# Nanobody mutations at the surface of a ribonuclease P protein

The nanobody covers an exposed patch of β-sheet, with adjoining loops and a flanking helix, on the protein component of ribonuclease P from Membranihabitans. Hydrophobic side chains lie across this surface, bordered by polar and charged ones. All structures and outcomes here are computed, and no affinity has been measured.

Target sequence, possibly one domain of the protein: MNADFHFRKNEKLKDPSAIESLFENGRKVQHYPLLFIYGALPSTAETVEADYRCAFTVSKRKFRKATDRNRIKRLMREAYRLQKHLLYQNLQAQHISQMGIVVLYLGKEIPEYKVIFDSVNRFILKFSKP

Starting nanobody: QVQLQESGGGLVQPGGSLRLSCAASGSPISNHVFGWYRQAPGKQREQVATIILEDLIFYADSVKGRFTISRDNAKNTVYLQMNSLKPEDTAVYYCNALGNGDPDDSQESWGQGTQVTVSS

The two are predicted to dock like this:
């Protein structure tokens, strides 16, 4: 297991068409206050190994201040960063070699970190058994 | 768990319009993610429209510009306004709600569906 908790460039989901495809075709699970939208990534020639990418979204309409949106995104990113190795282990055990994930904040207020951490944990545990 | 009932389907000529309604009961819908799906004979169910947080809205390419999803939380109802209907829109239309749930359990609720037929 990689002990490096860096959220690296190759773990970031940035391709707009891949994100749109996830919203159109992806599976959805809610562990309030988070919504997880996930599915297959479009194949790339960059890797033949495991390819897991994640993006974090906060509604501009619900949170008008960019500083608030960035604070919420940092909480979601930190919670994911600290737990992603368990997700990768679970996905590999199920022979899922690639996945794109969009994490969307559904709450109305800036959340406590523990709430975000727990929601991410529940998402990851979904994959602990086939 | 929320219970869903669709209405507003029927027979319409090409170019016509219909408005589908999805009445929700059993729990408040404020934190649910809603979608409209459709299934034509011999095809898999496909997503038509999704609404998240009343302002994040996504449509299938085949319906963009013609269909509009909306919700009215006070009435516990989700709508699909369908304009410029085509024969290929003929299908049973299903409302779907995704609520908060246990990691081990299904959290999706589905309506029974309403038939939309666009005669050529």

Numbering is sequential along each chain and follows no antibody scheme. Initially, the binder's CDR2 lies against target Phe23, Leu35 and Leu104, while CDR3 follows target Lys28 through Tyr32. Mutations are always in the binder, and each trial is compared with the incumbent, the best design up to that point.

## Trial 1: L53V+L98D

L53V+L98D replaces a leucine in each of two loops. In CDR2, Leu53 rests against target Lys62 and Leu106. In CDR3, Leu98 lies along target Lys28, Val29 and Gln30, with a backbone hydrogen bond to the last.

Computed binding goes down sharply, and no reliable complex emerges. Valine has less reach and aspartate is costly to bury, so either could undermine the packing.

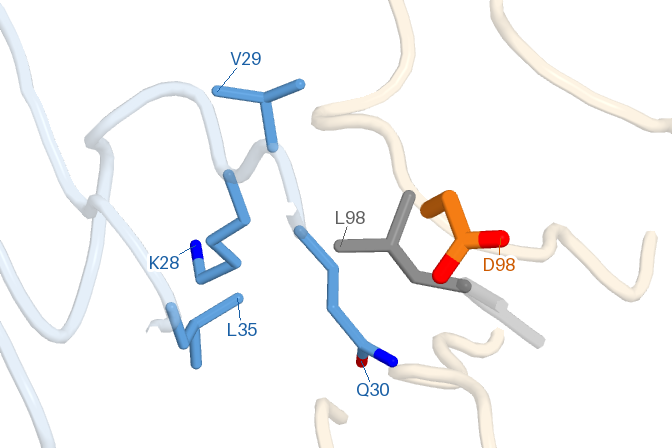
L98D beside target Lys28, Val29, Gln30 and Leu35, with the old side chain gray, the new one orange and target residues blue. These views use one predicted model apiece and draw its polar contacts as dashes; the text counts only contacts that most of the models share.

## Trial 2: D102I+P103T

D102I+P103T alters neighbouring CDR3 residues, both of which only graze target His31 and Arg122.

Predicted binding is reduced. Ile102 gains a backbone hydrogen bond to target Arg122, while Thr103 just brushes target His31. Losing proline's rigidity, or a negative charge near the arginine, may outweigh the new bond.

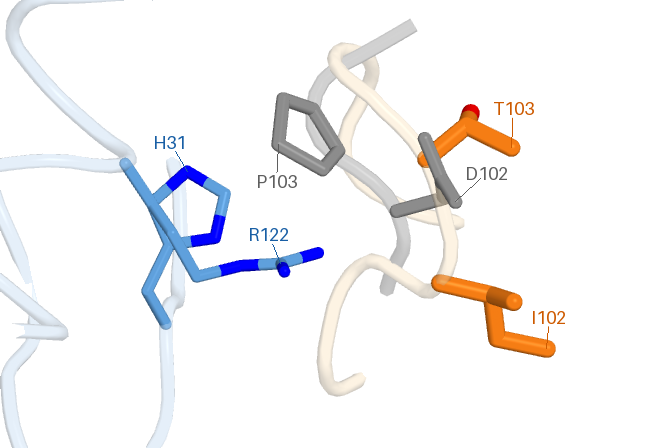
D102I and P103T with target His31 and Arg122.

## Trial 3: H32N+D104Y+S106D

In H32N+D104Y+S106D, the outgoing His32 of CDR1 makes marginal contact with target Gln30. Asp104 and Ser106 of CDR3 have no consistent partner.

The combination is predicted to improve binding and becomes the incumbent. Asn32 hydrogen-bonds to target Gln30 and packs against target Leu106. Asp106 meets target Val29 and forms a salt bridge with target Lys126, while Tyr104 skims target Ser128. The backbone of binder Gly99 also bonds to target Gln30. Better polar pairing is a plausible reason, although no single mutation can be credited.

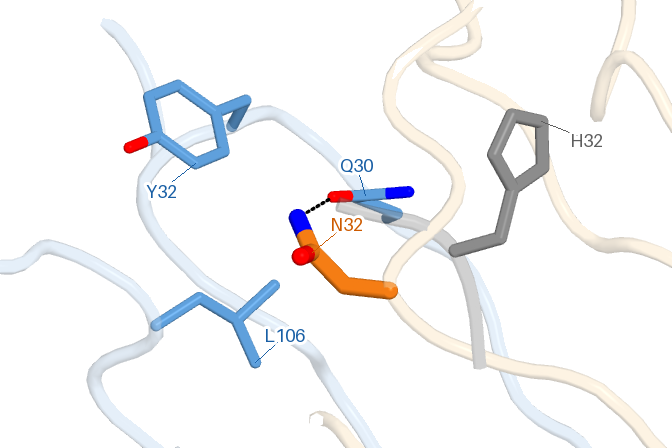
H32N with target Gln30, Tyr32 and Leu106.

## Trial 4: L53S+L98Q

L53S+L98Q puts polar side chains in place of Leu53, which contacts target Lys62 and Leu106, and Leu98, which covers target Lys28 through Gln30.

Predicted binding is greatly reduced, with no dependable placement of the binder. Glutamine is neutral, so added charge is not needed for such a drop. Loss of nonpolar surface at one or both sites is the likelier link with trial 1.

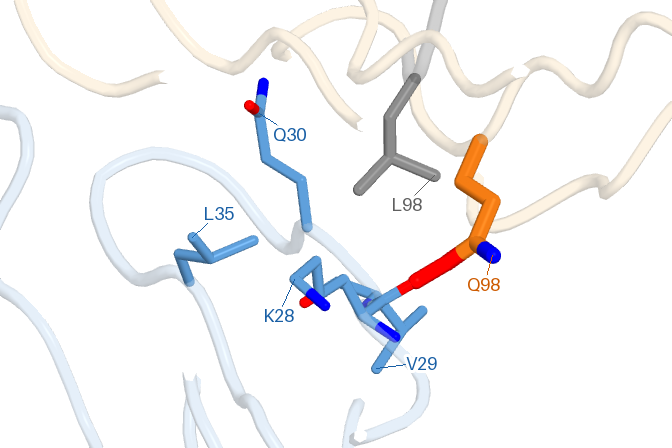
L98Q with target Lys28, Val29, Gln30 and Leu35.

## Trial 5: T50R+I52N+N100S

T50R+I52N+N100S spans CDR2 and CDR3. Thr50 leans on target Lys28, and Ile52 on target Leu35 and Leu104. Asn100 packs against target Tyr32 and hydrogen-bonds to its backbone.

These mutations are predicted to impair binding severely, leaving the pose uncertain. Each has a possible cost: arginine brings positive charge toward a lysine, asparagine puts an amide against leucines, and serine may be too short to keep the bond.

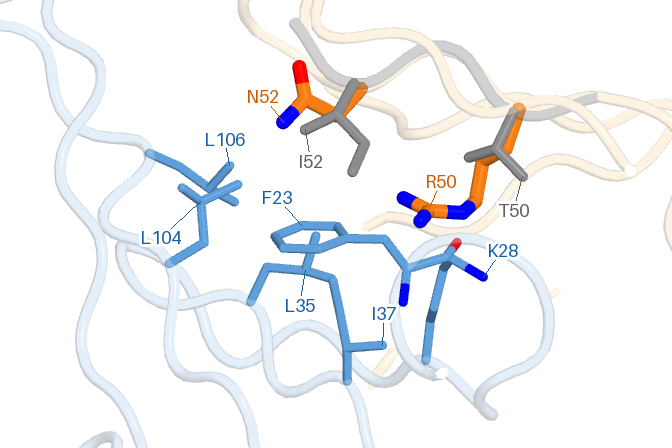
I52N and T50R, overlaid on the incumbent's pose, with target Phe23, Lys28, Leu35, Ile37, Leu104 and Leu106.

## Trial 6: F34M+L98V+G99L+D105S

F34M+L98V+G99L+D105S changes Leu98, which lies on target Lys28 through Gln30, and Gly99, whose backbone bonds to target Gln30. Phe34 and Asp105 make no sustained target contact.

Computed binding goes down. Val98 retains only its packing on target Lys28, Leu99 scarcely reaches target Gln30, and binder Asn32 leaves target Leu106. Met34 and Ser105 remain unengaged. The loosened hold on the strand may explain the decline, though an indirect effect of the other mutations is possible.

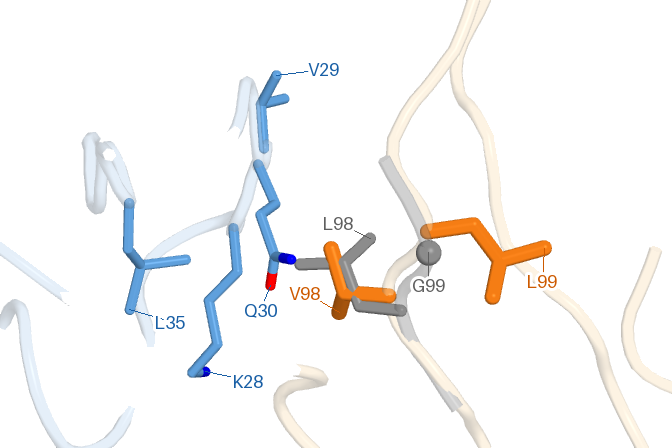
L98V and G99L with target Lys28, Val29, Gln30 and Leu35.

## Trial 7: L98I+N100D+Y104N

L98I+N100D+Y104N lies wholly in CDR3. Leu98 runs along target Lys28 through Gln30, Asn100 holds target Tyr32, and Tyr104 lightly touches target Ser128.

The variant is predicted to impair binding. Asp100 keeps its hold on target Tyr32 and adds a salt bridge with target Arg122, and binder Asn31 picks up target Gln30 and Tyr32. However, Ile98 no longer packs on target Gln30, Asn104 has no partner, binder Gly99 loses its hydrogen bond, and binder Asn32 parts from target Leu106. These scattered losses apparently outweigh the gains.

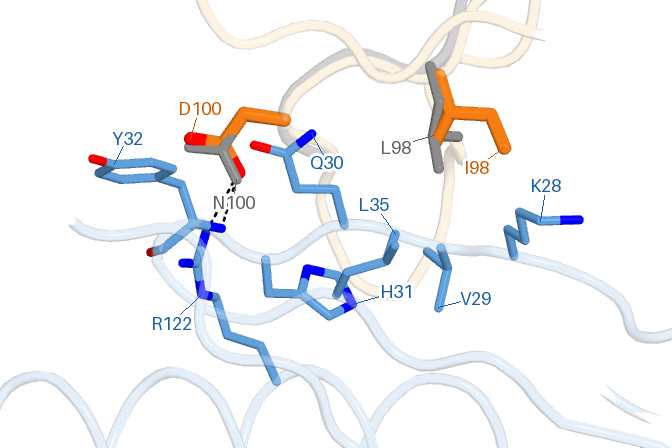
L98I and N100D with target Lys28 through Tyr32, Leu35 and Arg122.

## Trial 8: N32D+G101E+P103G

N32D+G101E+P103G begins at Asn32, which engages target Gln30 and Leu106. The backbone of Gly101 bonds to target Gln30 and His31, and Pro103 sits against target Leu125.

Computed binding goes down steeply, and the complex cannot be modelled with confidence. Removing one glycine and turning a proline into another changes the shapes open to CDR3, which may disrupt its backbone bonds. A charge beside the target's leucine could add to the cost.

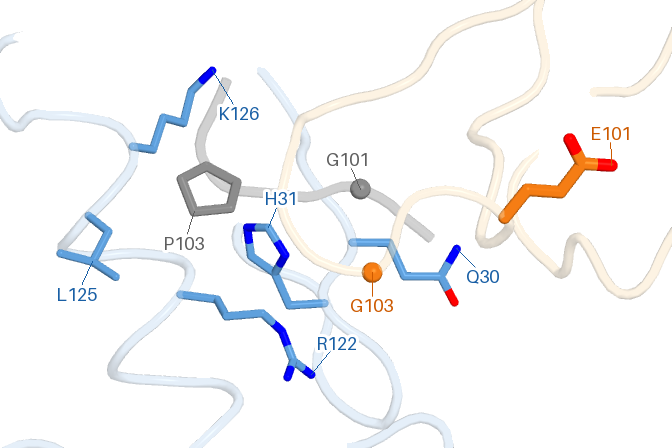
P103G and G101E, overlaid on the incumbent's pose, with target Gln30, His31, Arg122, Leu125 and Lys126.

## Trial 9: I52P+Y104I

I52P+Y104I replaces Ile52, which packs against target Leu35 and Leu104, and Tyr104, which only brushes target Ser128.

Predicted binding is much reduced, and no trustworthy pose results. Proline shortens the side chain and constrains the CDR2 backbone, so it could unsettle the leucine contacts. A contribution from losing the tyrosine cannot be excluded.

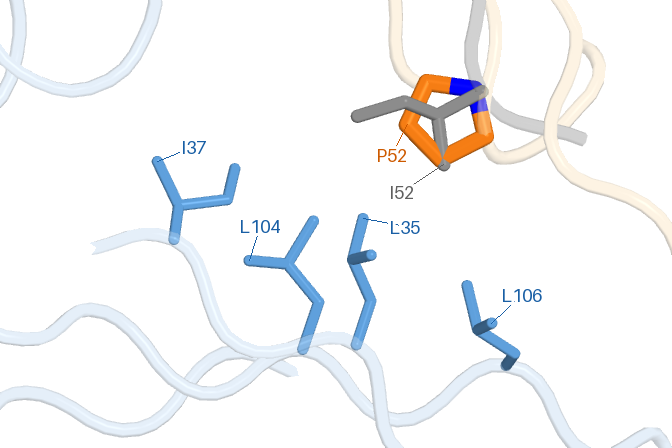
I52P with target Leu35, Ile37, Leu104 and Leu106.

## Trial 10: V33I+G99D+D102Y

V33I+G99D+D102Y enlarges three residues. Val33 in CDR1 contacts target Leu35, the Gly99 backbone bonds to target Gln30, and Asp102 is at the fringe of target His31.

A large drop in computed binding follows, without a well-defined complex. Isoleucine might crowd the target's leucine, or aspartate might be hard to accommodate against the strand, but the contacts do not identify a cause.

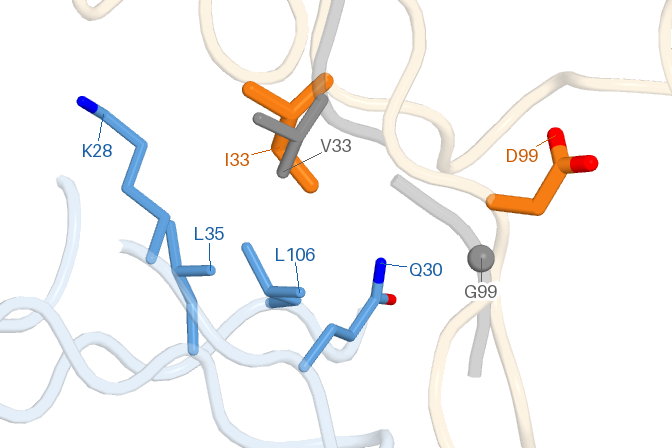
V33I and G99D with target Lys28, Gln30, Leu35 and Leu106.

## Trial 11: F58L+G99S+D102P

F58L+G99S+D102P exchanges Phe58 of CDR2, which rests on target Phe23. It also replaces Gly99, bonded through its backbone to target Gln30, and Asp102, in faint contact with target His31.

The set is predicted to impair binding strongly, and the binder's position becomes unclear. Leucine lacks the broad ring face that suits a phenylalanine partner. Consecutive prolines at binder positions 102 and 103 may also distort CDR3.

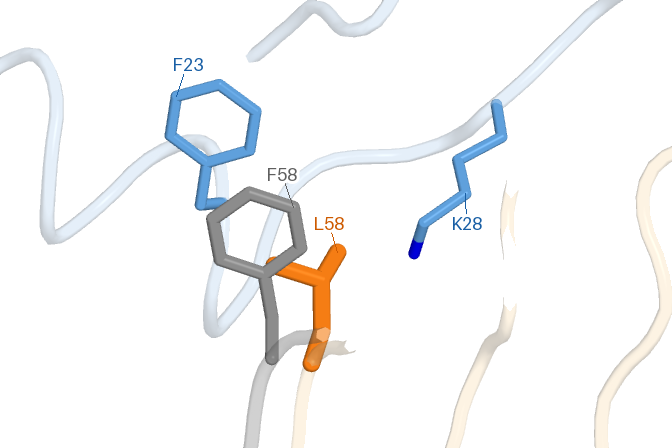
F58L with target Phe23 and Lys28.

## Trial 12: L98V+G99L+N100D+D105E

L98V+G99L+N100D+D105E changes the run of Leu98, Gly99 and Asn100, which together contact target Lys28 through Gln30 and Tyr32. Asp105 has no steady partner.

Predicted binding is essentially unchanged, and the incumbent stays. Val98 packs on target Lys28 and Val29 and keeps the backbone bond to target Gln30, which Leu99 only grazes. Asp100 preserves the target Tyr32 contacts, Glu105 stays free, and binder Asn32 loses target Leu106. Because L98V+G99L also appears in trial 6, its effect seems to depend on the accompanying mutations.

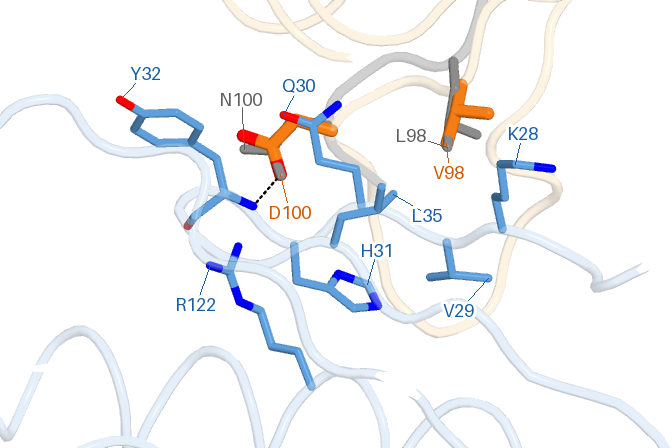
L98V and N100D with target Lys28 through Tyr32, Leu35 and Arg122.

## Trial 13: L98E+D106Y

L98E+D106Y substitutes Leu98, on target Lys28 through Gln30, and Asp106, which touches target Val29 and pairs with target Lys126.

Computed binding goes down markedly, with no credible pose. Tyrosine cannot form the salt bridge, and glutamate is polar like the aspartate and glutamine tried earlier at binder position 98. Despite the nearby lysine, that site seems to prefer a nonpolar group, although none of these mutations is tested alone.

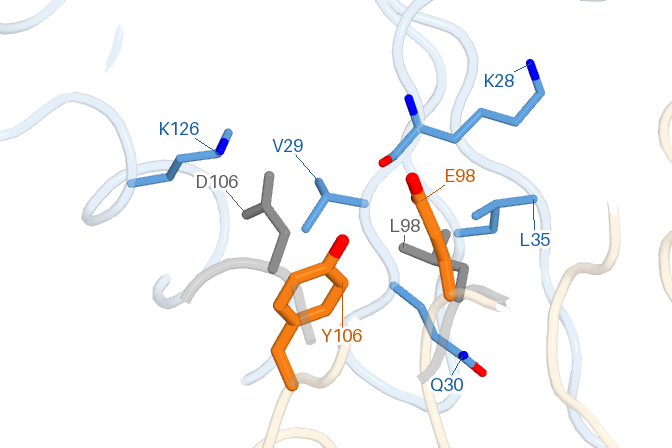
L98E and D106Y, overlaid on the incumbent's pose, with target Lys28, Val29, Gln30, Leu35 and Lys126.

## Trial 14: I29S+S30G+G99L+N100D

I29S+S30G+G99L+N100D changes two CDR1 residues without lasting target contacts, Ile29 and Ser30. In CDR3, the Gly99 backbone bonds to target Gln30 and Asn100 engages target Tyr32.

Predicted binding is improved, and all four mutations carry forward. Asp100 keeps the target Tyr32 contacts and also packs on target Gln30, which Ser29, Gly30 and Leu99 touch lightly. Binder Gln107 now meets target Val29 and hydrogen-bonds to target Lys126. Meanwhile, binder Gly101 loses its backbone bond with target Gln30, and binder Asp106 its salt bridge. Smaller CDR1 residues may let the loops settle differently, but the contacts give no clear explanation.

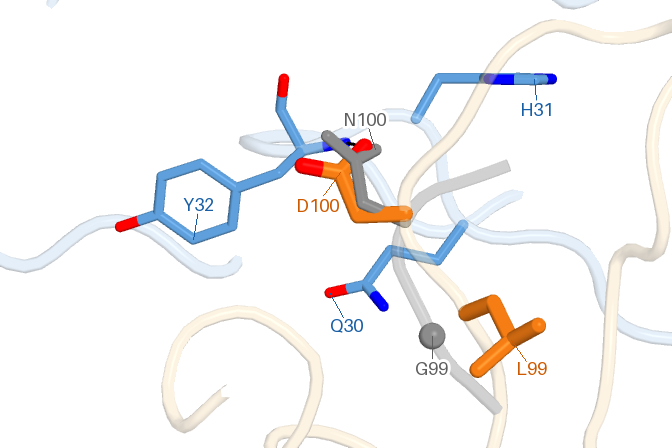
N100D and G99L with target Gln30, His31 and Tyr32.

## Trial 15: L98P+D102T

L98P+D102T replaces Leu98, still packed along target Lys28 through Gln30 and backbone-bonded to the glutamine, and Asp102, now without a stable contact.

Computed binding goes up, making this the incumbent. Pro98 only skims target Lys28, Gln30 and Leu35, and Thr102 brushes target His31. Binder Ile52 gains packing on target Leu104, while binder Asp100 now hydrogen-bonds to target Gln30 and packs on target His31. Hydrogen bonds from binder Asn32 and Gly101 disappear. Proline is nonpolar and rigid, so it may help by shaping CDR3, though its effect cannot be separated from the threonine's.

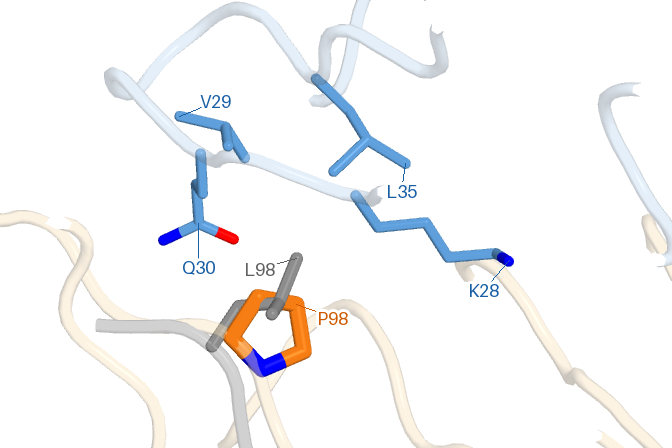
L98P with target Lys28, Val29, Gln30 and Leu35.

## Trial 16: N31V+L56M

N31V+L56M changes Asn31 in CDR1, which has no regular target contact, and Leu56 in CDR2, which lies against target Leu104.

The pair is predicted to improve binding and is retained. Met56 reaches both Phe23 and Leu104 of the target, while Val31 remains unengaged. Binder Asn32 recovers its bond to target Gln30, and binder Pro98 packs on target Lys28. The longer, flexible methionine probably fills the hydrophobic patch more fully, although valine could contribute indirectly.

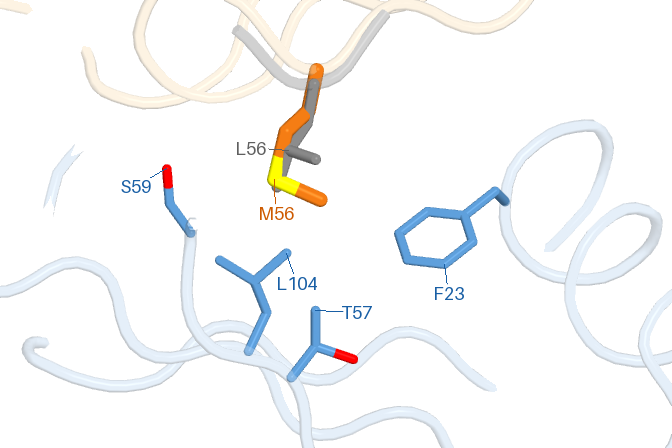
L56M with target Phe23, Thr57, Ser59 and Leu104.

## Trial 17: L53W+Y104M

L53W+Y104M replaces Leu53, against target Lys62 and Leu106, and Tyr104, which now packs on target Lys129.

Predicted binding is reduced. Trp53 keeps the leucine's partners and spreads onto target Ser59, Leu104 and Tyr105. Met104 shifts to target Lys28, with packing and a backbone bond. Other contacts form too, but binder Asn32 loses target Gln30 and Leu106, and binder Ile52 loses target Leu35. The bulky ring may displace its neighbours, or the rearranged CDR3 may fit less well.

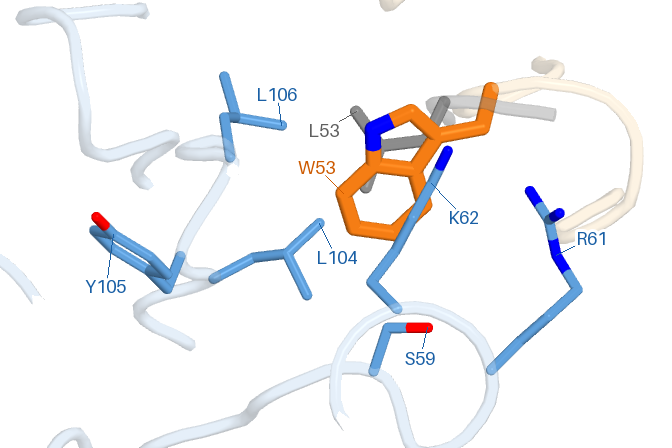
L53W with target Ser59, Arg61, Lys62, Leu104, Tyr105 and Leu106.

## Trial 18: F58L+D100I

F58L+D100I removes the Phe58 ring that contacts target Phe23. It also replaces Asp100, which packs on target His31 and Tyr32 and hydrogen-bonds to target Gln30 and the Tyr32 backbone.

Computed binding goes down substantially, and no convincing complex is obtained. Isoleucine's side chain cannot make hydrogen bonds, and F58L also accompanies the large drop in trial 11. Either loss could be responsible.

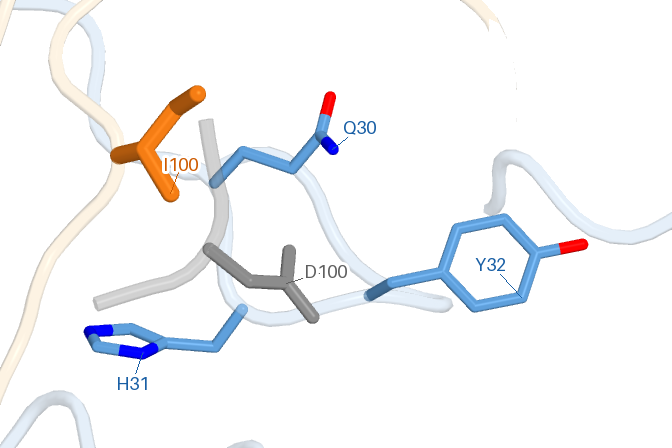
D100I with target Gln30, His31 and Tyr32.

## The resulting design

The best design is that of trial 16, carrying I29S+S30G+N31V+H32N+L56M+L98P+G99L+N100D+D102T+D104Y+S106D. Its predicted binding is greatly improved over the start, and its interface is modelled with confidence.

Final nanobody: QVQLQESGGGLVQPGGSLRLSCAASGSPSGVNVFGWYRQAPGKQREQVATIILEDMIFYADSVKGRFTISRDNAKNTVYLQMNSLKPEDTAVYYCNAPLDGTPYDDQESWGQGTQVTVSS

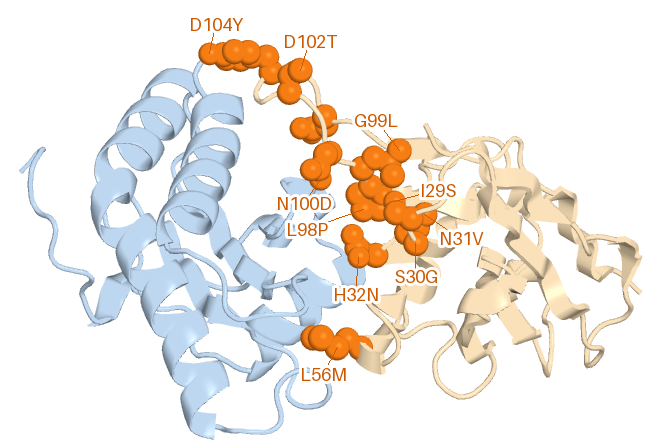
The final complex, with the target pale blue, the binder pale orange and side chains that differ from the start as orange spheres.

## What this target wants from a binder

The predictions favor hydrophobic cover for target Phe23, Leu35, Leu104 and Leu106. The binder supplies it with Val33, Ile52, Leu53, Met56 and the aromatic Phe58. Along the target strand from Lys28 to Tyr32, they favor a nonpolar residue at binder position 98, proline in the best design, and compact hydrogen-bonding side chains at 32 and 100, here asparagine and aspartate.

At the edges, binder Pro103 packs on target Arg122 and Leu125, and binder Tyr104 on target Lys129. Binder Asp106 again pairs with target Lys126. The unmutated framework adds hydrogen bonds from Gln47 around target Asn25 through Lys28, and salt bridges from Lys64 to target Glu20 and Glu24.

The predictions disfavor variants with polar residues at binder positions 52 or 98, proline at 52, smaller or much bulkier residues at 53, leucine at 58, serine or isoleucine at 100, or loss of Pro103. Every mutation is tested in combination, so these preferences remain inferences. An added contact or salt bridge is no guarantee of better computed binding when neighbouring contacts are lost.